# Mutating a minibinder against a bacterial acetyltransferase

The binder covered a surface of a bacterial acetyltransferase made of several strands, the loops beside them and one face of a helix. Nonpolar side chains filled much of this patch, with charged ones around its rim. All structures and outcomes here were computed rather than measured, so every statement about binding is a prediction.

Target sequence: MNEVRDNRAEQEFTLEVDGERAVAAYQLYGDEIVFTHTVVPPAIEGRGVGSRLIRVALDSARDRGLKVLPQCPFVADFIRKHPGYRDLVG

Starting binder, 94 residues: GELELVLGNISEDNEREAKRFRRKLRRFLKRLKGVEIESVEAFFEELRDPKDGKRRKFYYIAADLDVSEEYRKEVKRKLREFAKRNGAELNFMN

In the starting model, binder V6, L47, F58 and Y60 lay along the target stretch from L69 to D77, and binder P50 rested on target Y29, V34 and L69. Salt bridges joined the binder to target E32, E45 and K81. Each mutant was compared with the parent sequence, meaning the best design up to that point. All mutated positions belong to the binder.

1. E to L at position 45. Judged against the parent sequence, this mutant's predicted hold on the target was neither firmer nor looser. On the binder's second strand, leucine lay against target A76 as glutamate had, so that contact apparently needed no charge. Binder F43 gained target A76 and D77 while binder L47 lost target L69 and Q71, changes that may have offset each other. The mutation was not kept.

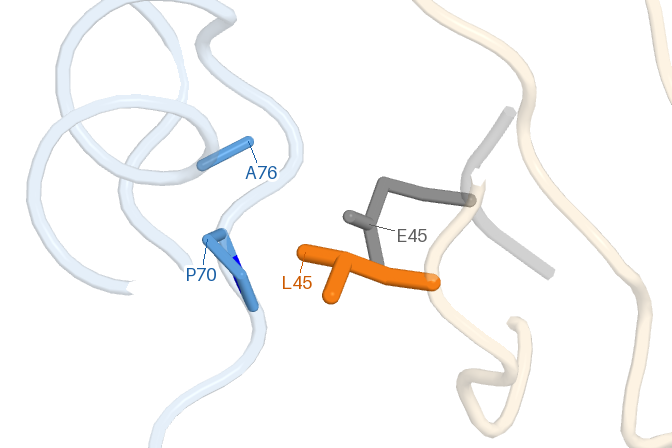
E to L at binder position 45 beside target P70 and A76, with the old side chain gray, the new one orange and target residues blue. Throughout, dashed lines are the polar contacts of just the one model drawn; only those that persist from model to model count as bonds in the text.

2. E to R at position 4, F to Y at 43, P to F at 50 and K to W at 76. Modelled binding dropped steeply. Binder R4 paired with target D77 but put a positive charge beside target K81, formerly the salt-bridge partner of binder E4. Binder W76 kept only a hydrogen bond to target E45 in place of a salt bridge, binder F50 traded target L69 for Q71, and binder Y43 stayed on target R80. Disturbed charge pairing was a plausible cause, though no mutation could be singled out.

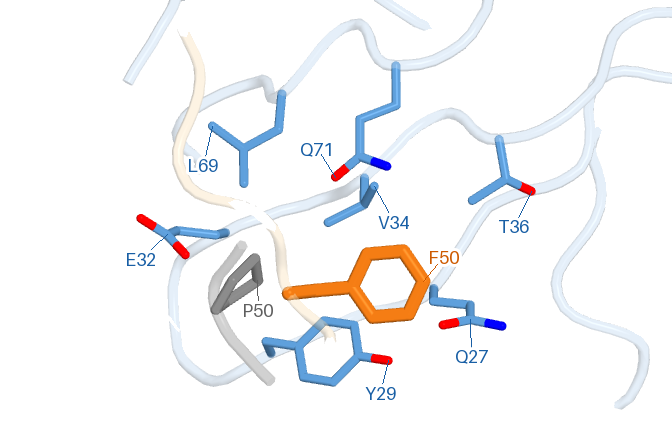
P to F at binder position 50, with target Y29, V34, L69 and Q71 among the residues drawn.

3. G to K at position 8. The computed verdict was inconsequential. Glycine, on the first strand, had only grazed target P73; lysine lay against that ring and hydrogen bonded to the backbone of target Q71. However, binder N94 lost its backbone hydrogen bond to target G46, perhaps cancelling the gain. The parent sequence stayed as it was.

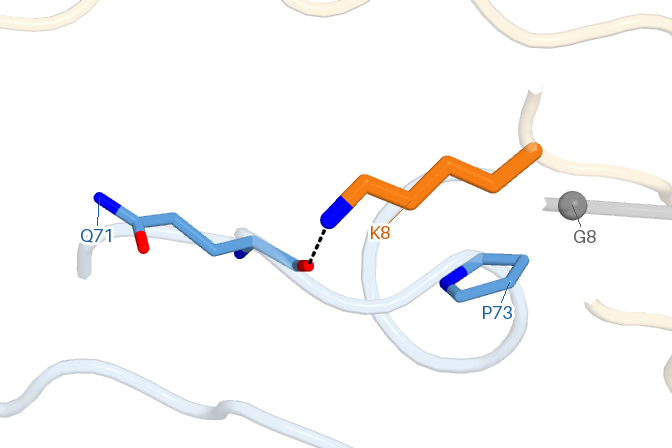
G to K at binder position 8, with target Q71 and P73.

4. P to I at position 50. The mutant's predicted hold was firmer than that of the parent sequence. This loop residue touched target Y29, V34 and L69 both before and after, so its partners alone did not explain the gain. A branched aliphatic side chain may have fitted that nonpolar patch more closely than the proline ring. Elsewhere, binder E45 gained target P70 and binder K51 left target Y29. This mutant became the parent sequence.

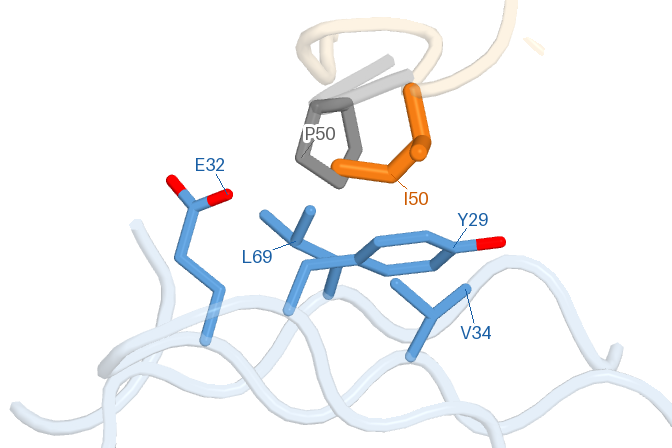
P to I at binder position 50, with target Y29, E32, V34 and L69.

5. R to M at position 80. Binding fell, according to the model. From the second helix, binder R80 had lain against target P42 and formed a salt bridge with target E45. Methionine, which is long but uncharged, made no lasting contact with the target. The acidic loop residue seemed to call for a positive partner, and arginine was retained.

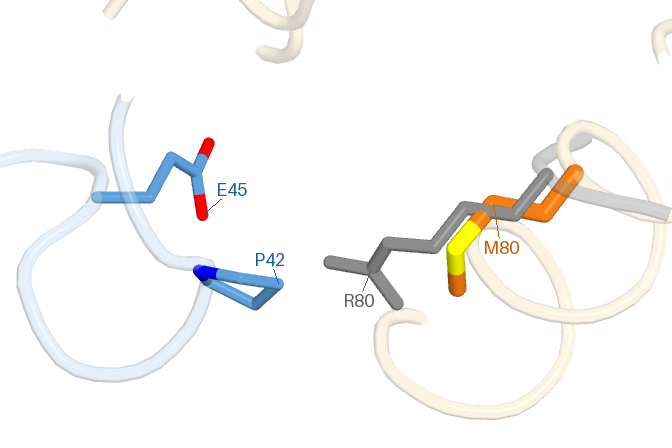
R to M at binder position 80, with target P42 and E45.

6. L to F at position 47. The prediction was strongly detrimental. Leucine, on the second strand, had reached target L69, P70 and Q71, whereas phenylalanine touched only Q71. Both side chains are hydrophobic, so shape was the likelier problem: a broad, rigid ring may have been unable to settle where leucine sat.

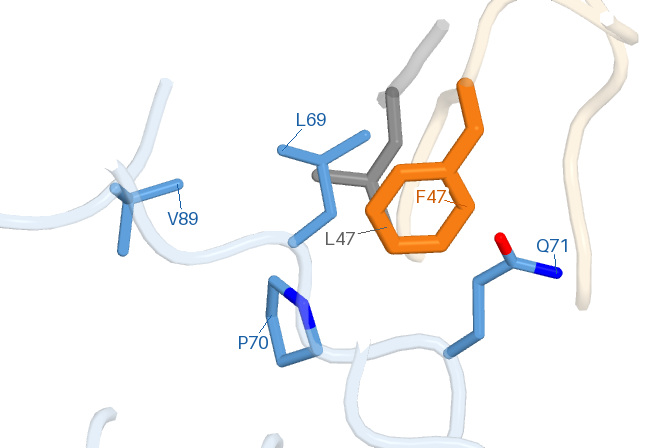
L to F at binder position 47, with target L69, P70, Q71 and V89.

7. F to Y at position 43, Y to N at 60, K to Y at 76 and N to Y at 91. The predicted hold was far looser than that of the parent sequence. Binder Y60 had covered target P73, A76 and D77, but the small, polar asparagine hardly reached the helix. Binder Y76 gave up the salt bridge to target E45. Binder Y91 spread over target C72, P73 and F74 but lost a hydrogen bond to the T38 backbone, while binder Y43 gained one to the target D77 backbone. The losses seemed to outweigh the gains, though their shares were unknown.

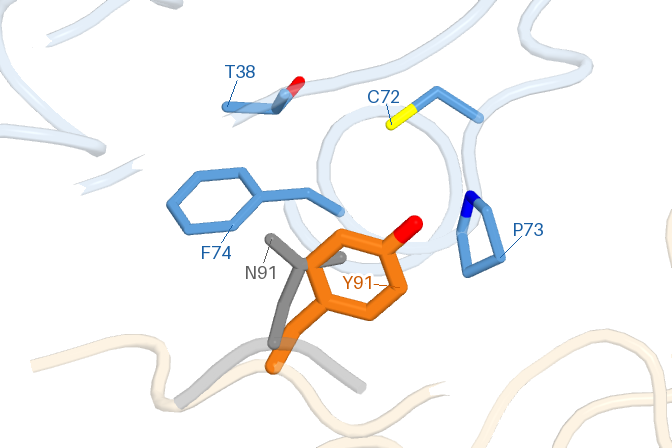
N to Y at binder position 91, with target T38, C72, P73 and F74.

8. L to P at position 47. Modelled binding dropped. Proline kept target P70 and Q71 but fell short of L69, and binder I50 slipped off target V34. Binder F58 gained target C72 and P73, without rescuing the mutant. Proline has little reach and lacks the backbone NH used in strand pairing, and either property could have mattered.

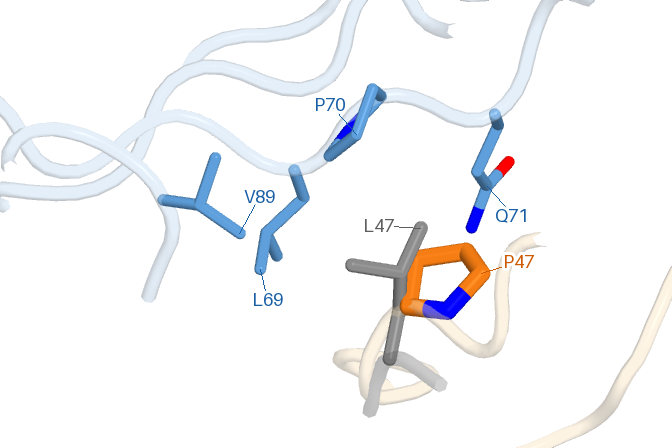
L to P at binder position 47, with target L69, P70, Q71 and V89.

9. F to Y at position 43. The mutation was computed to be inconsequential. The ring, on the second strand, still lay against target R80, and tyrosine added a hydrogen bond to that residue. An exposed hydrogen bond competes with water and often yields little. The result also suggested that this mutation alone had not caused the declines of mutants 2 and 7. Phenylalanine stayed.

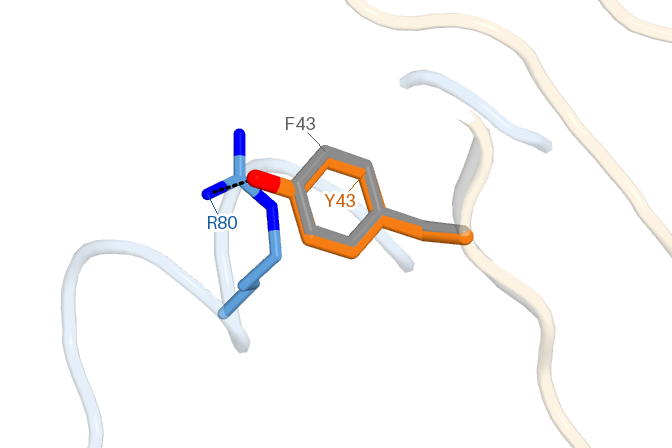
F to Y at binder position 43, with target R80.

10. L to R at position 47. Against the parent sequence, the predicted hold was much looser. Arginine kept only target Q71, abandoning L69 and P70. The disturbance spread: binder I50 left target V34, binder F58 left target Q71, and binder E45 lost a salt bridge to target R86. A charged group probably suited this nonpolar spot poorly, despite the flexible chain carrying it.

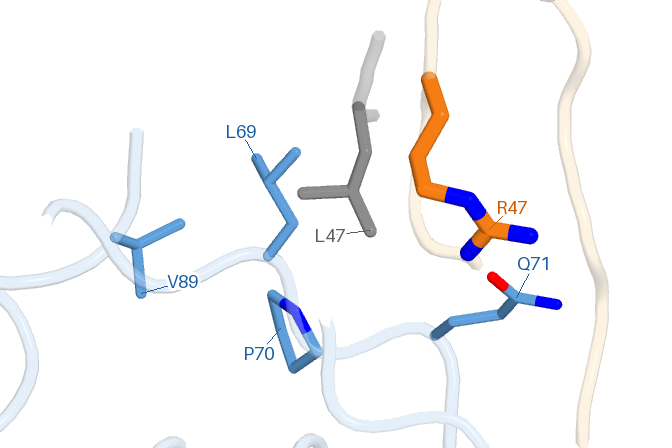
L to R at binder position 47, with target L69, P70, Q71 and V89.

11. V to L at position 6. Binding fell sharply in the model. Valine, on the first strand, had rested on target P73 and D77; leucine kept both and added F74. These contacts did not account for the fall. The longer side chain may have crowded the helix, or the strand may have preferred a beta-branched residue.

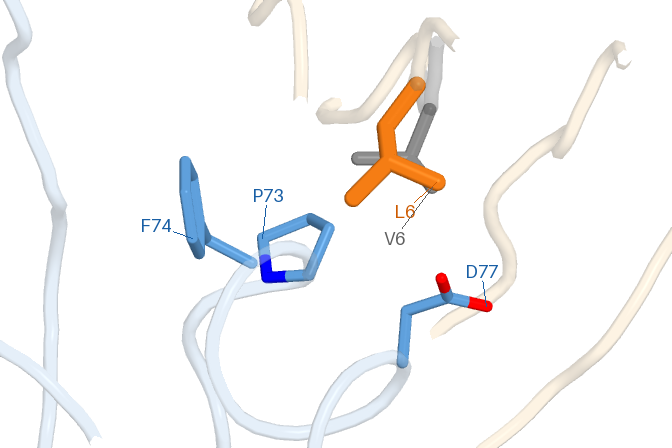
V to L at binder position 6, with target P73, F74 and D77.

12. L to I at position 47, I to N at 50, Y to K at 60 and R to M at 80. The computed verdict was severely detrimental. The mutant could not be placed reliably on the target, so no new contacts could be read. The original residues had touched target L69 to Q71, the Y29 patch, the helix and the E45 loop, respectively. Altering all these sites together, including polar replacements on nonpolar surfaces, probably left too little support.

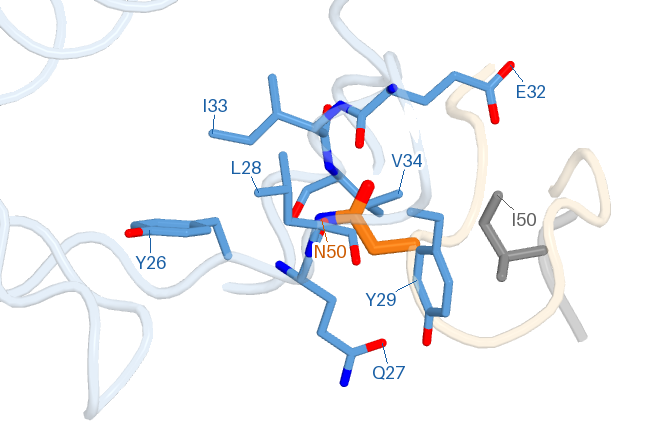
I to N at binder position 50, with the mutant laid onto the earlier design's pose near target Y29, E32 and V34.

13. F to Y at position 58. The predicted hold was no firmer and no looser than that of the parent sequence. On the third strand, either ring lay against target Q71, and the hydroxyl found no new partner. The position seemed indifferent to this small polar addition, which was not carried forward.

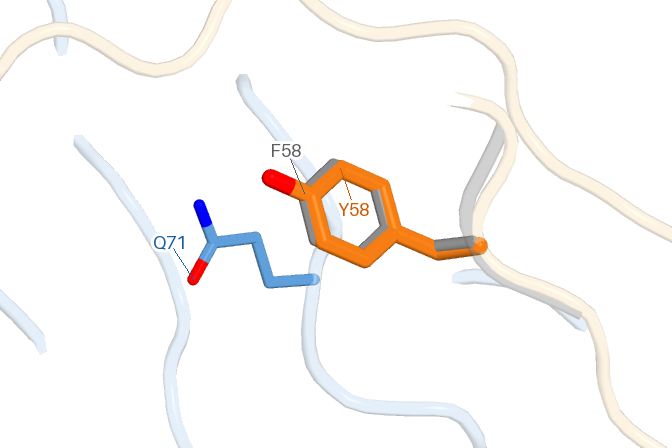
F to Y at binder position 58, with target Q71.

14. E to R at position 4, F to A at 43, I to L at 50 and R to P at 80. Modelled binding declined. Binder R4 again paired with target D77 while sitting near the like charge of K81. Binder A43 scarcely reached target R80, and binder P80 lost hold of target P42 and E45. Binder L50 kept the same partners as isoleucine. The result agreed with the cost of removing binder R80 in mutant 5, but could not be assigned to one mutation.

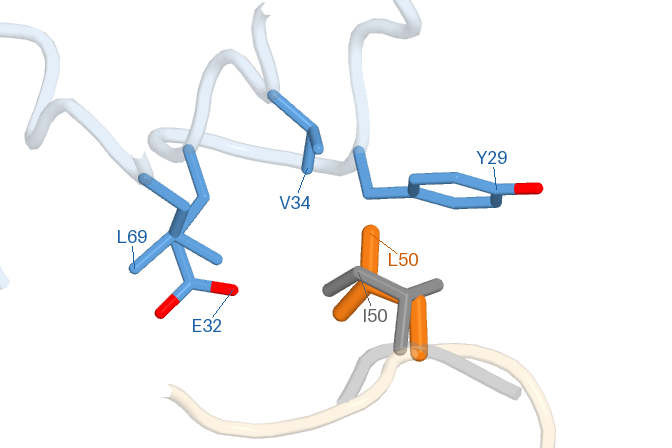
I to L at binder position 50, with target Y29, E32, V34 and L69.

15. A to P at position 42, E to L at 45, Y to F at 60 and K to R at 78. The combination was predicted to be inconsequential. Binder positions 42 and 78 had no lasting target contact before or after. Binder L45 kept target P70 and A76 but lost the salt bridge to R86, and binder F60 kept target P73 and A76 but not D77. Binder F43 extended onto target A76 and D77. Gains and losses apparently balanced, and the parent sequence stood.

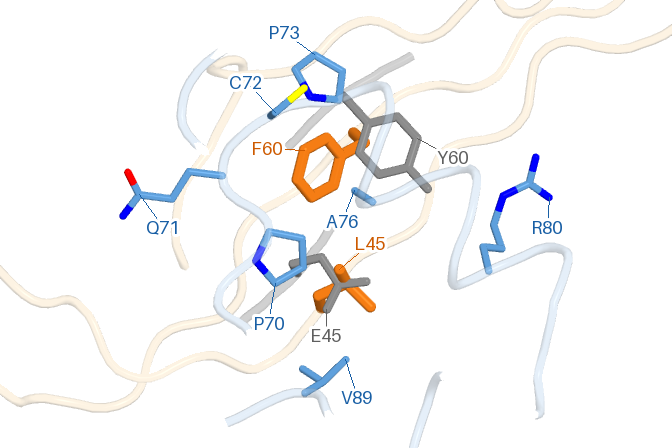
Y to F at binder position 60 and E to L at 45, with target P70, P73 and A76 among the residues drawn.

16. A to P at position 42, E to L at 45, L to M at 47 and Y to F at 60. Judged against the parent sequence, the predicted hold was firmer. Binder P42, L45 and F60 behaved as in mutant 15. Binder M47 released target Q71 but kept L69 and P70, and binder R48 gained a backbone-to-backbone hydrogen bond with target G90. A flexible, nonpolar methionine may have let this strand settle more closely. It was the likeliest contributor, but was not isolated, since mutant 15 also differed at position 78. All four mutations entered the parent sequence.

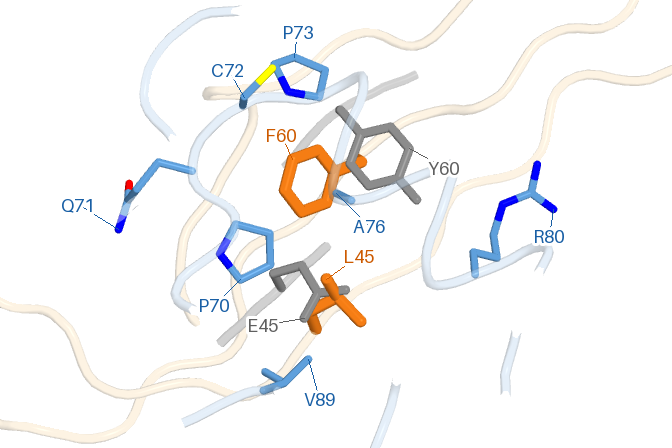
Y to F at binder position 60 and E to L at 45, with target residues including P70, P73, A76 and R80.

17. F to Y at position 43, L to F at 45, A to S at 62 and F to W at 92. Binding held steady in the model. Binder F45 reached beyond target P70 and A76 to I79 and V89. Binder Y43 hydrogen bonded to target D77 and binder S62 to target R80, while binder W92 stayed at the fringe. Meanwhile binder R48 lost its backbone bond to target G90 and binder I50 left target L69, possibly offsetting the additions. None of the mutations was kept.

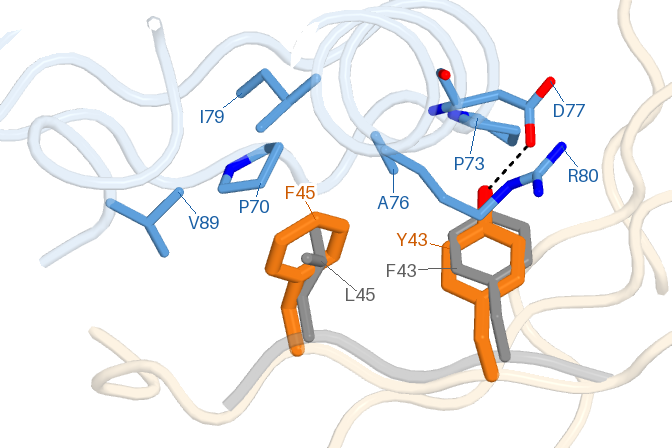
F to Y at binder position 43 and L to F at 45, with target residues including A76, D77, I79, R80 and V89.

18. E to K at position 89. The computed effect was negligible. On the fourth strand, lysine lay against target P73 as glutamate had, and added hydrogen bonds to the backbone of target T36 and Q71. As with lysine at position 8, the cost of shedding water may have consumed the benefit. Glutamate remained.

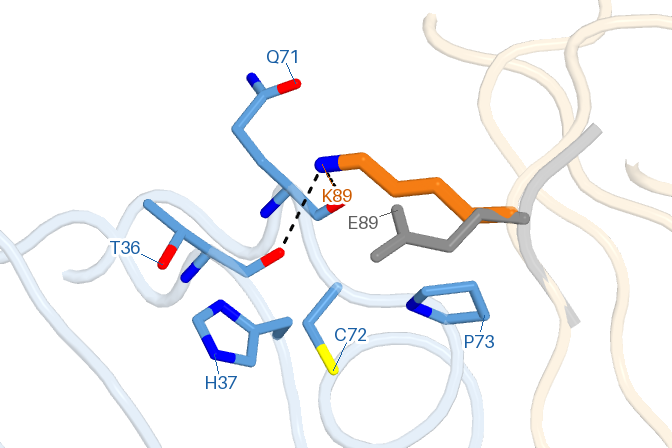
E to K at binder position 89, with target T36, Q71 and P73 among the residues drawn.

19. I to V at position 50. The predicted hold matched that of the parent sequence. The shorter valine kept target Y29 but lost L69, while binder R48 came to rest against target E32. In this background, a smaller branched side chain seemed to serve about as well. Isoleucine was retained.

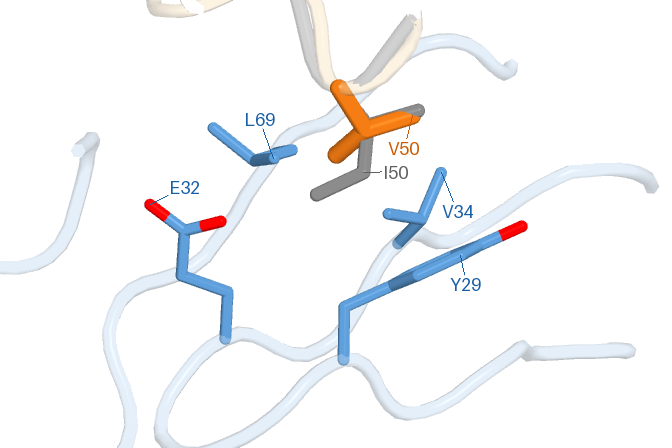
I to V at binder position 50, with target Y29, E32, V34 and L69.

The best design overall was mutant 16, predicted to bind far better than the starting binder and modelled with a confident interface. It carried A to P at position 42, E to L at 45, L to M at 47, P to I at 50 and Y to F at 60.

Final binder: GELELVLGNISEDNEREAKRFRRKLRRFLKRLKGVEIESVEPFFLEMRDIKDGKRRKFYFIAADLDVSEEYRKEVKRKLREFAKRNGAELNFMN

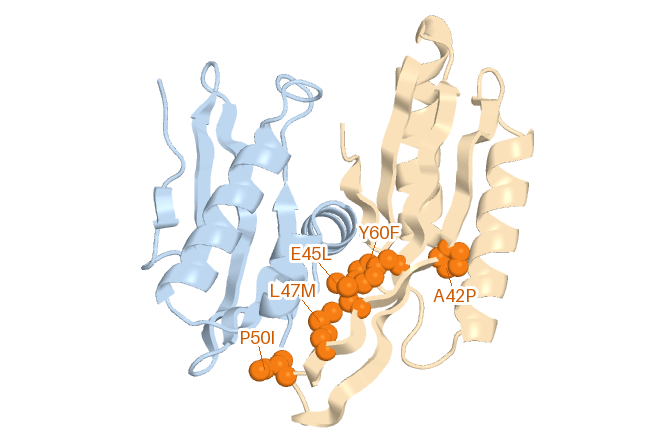
The whole final complex, with the target pale blue, the binder pale orange and side chains that differ from the start as orange spheres.

The predictions favored well-fitted nonpolar side chains across the centre of this surface. Target L69 and P70 were best served by methionine or leucine at binder position 47, and target Y29 by isoleucine or valine at 50. Along the target helix, the models favored valine at binder position 6 and were compatible with phenylalanine or tyrosine at 43 and 60, although 60 was only changed alongside other positions. Position 45 tolerated several kinds of side chain.

At the rim, the favored design kept complementary charges: binder E4 against target K81, binder R48 against target E32, and binder K76 against target E45. Arginine at binder position 80 was also preferred to methionine, although it was not among the final model's contacts.

The predictions argued against phenylalanine, proline or arginine at binder position 47 and leucine at 6. Less certainly, because the mutations came in groups, they disfavored a positive charge at 4, polar replacements at 50 and 60, and loss of the lysine at 76. Extra side-chain hydrogen bonds brought no clear predicted gain, so the models favored close nonpolar fit with the existing charge pairs preserved.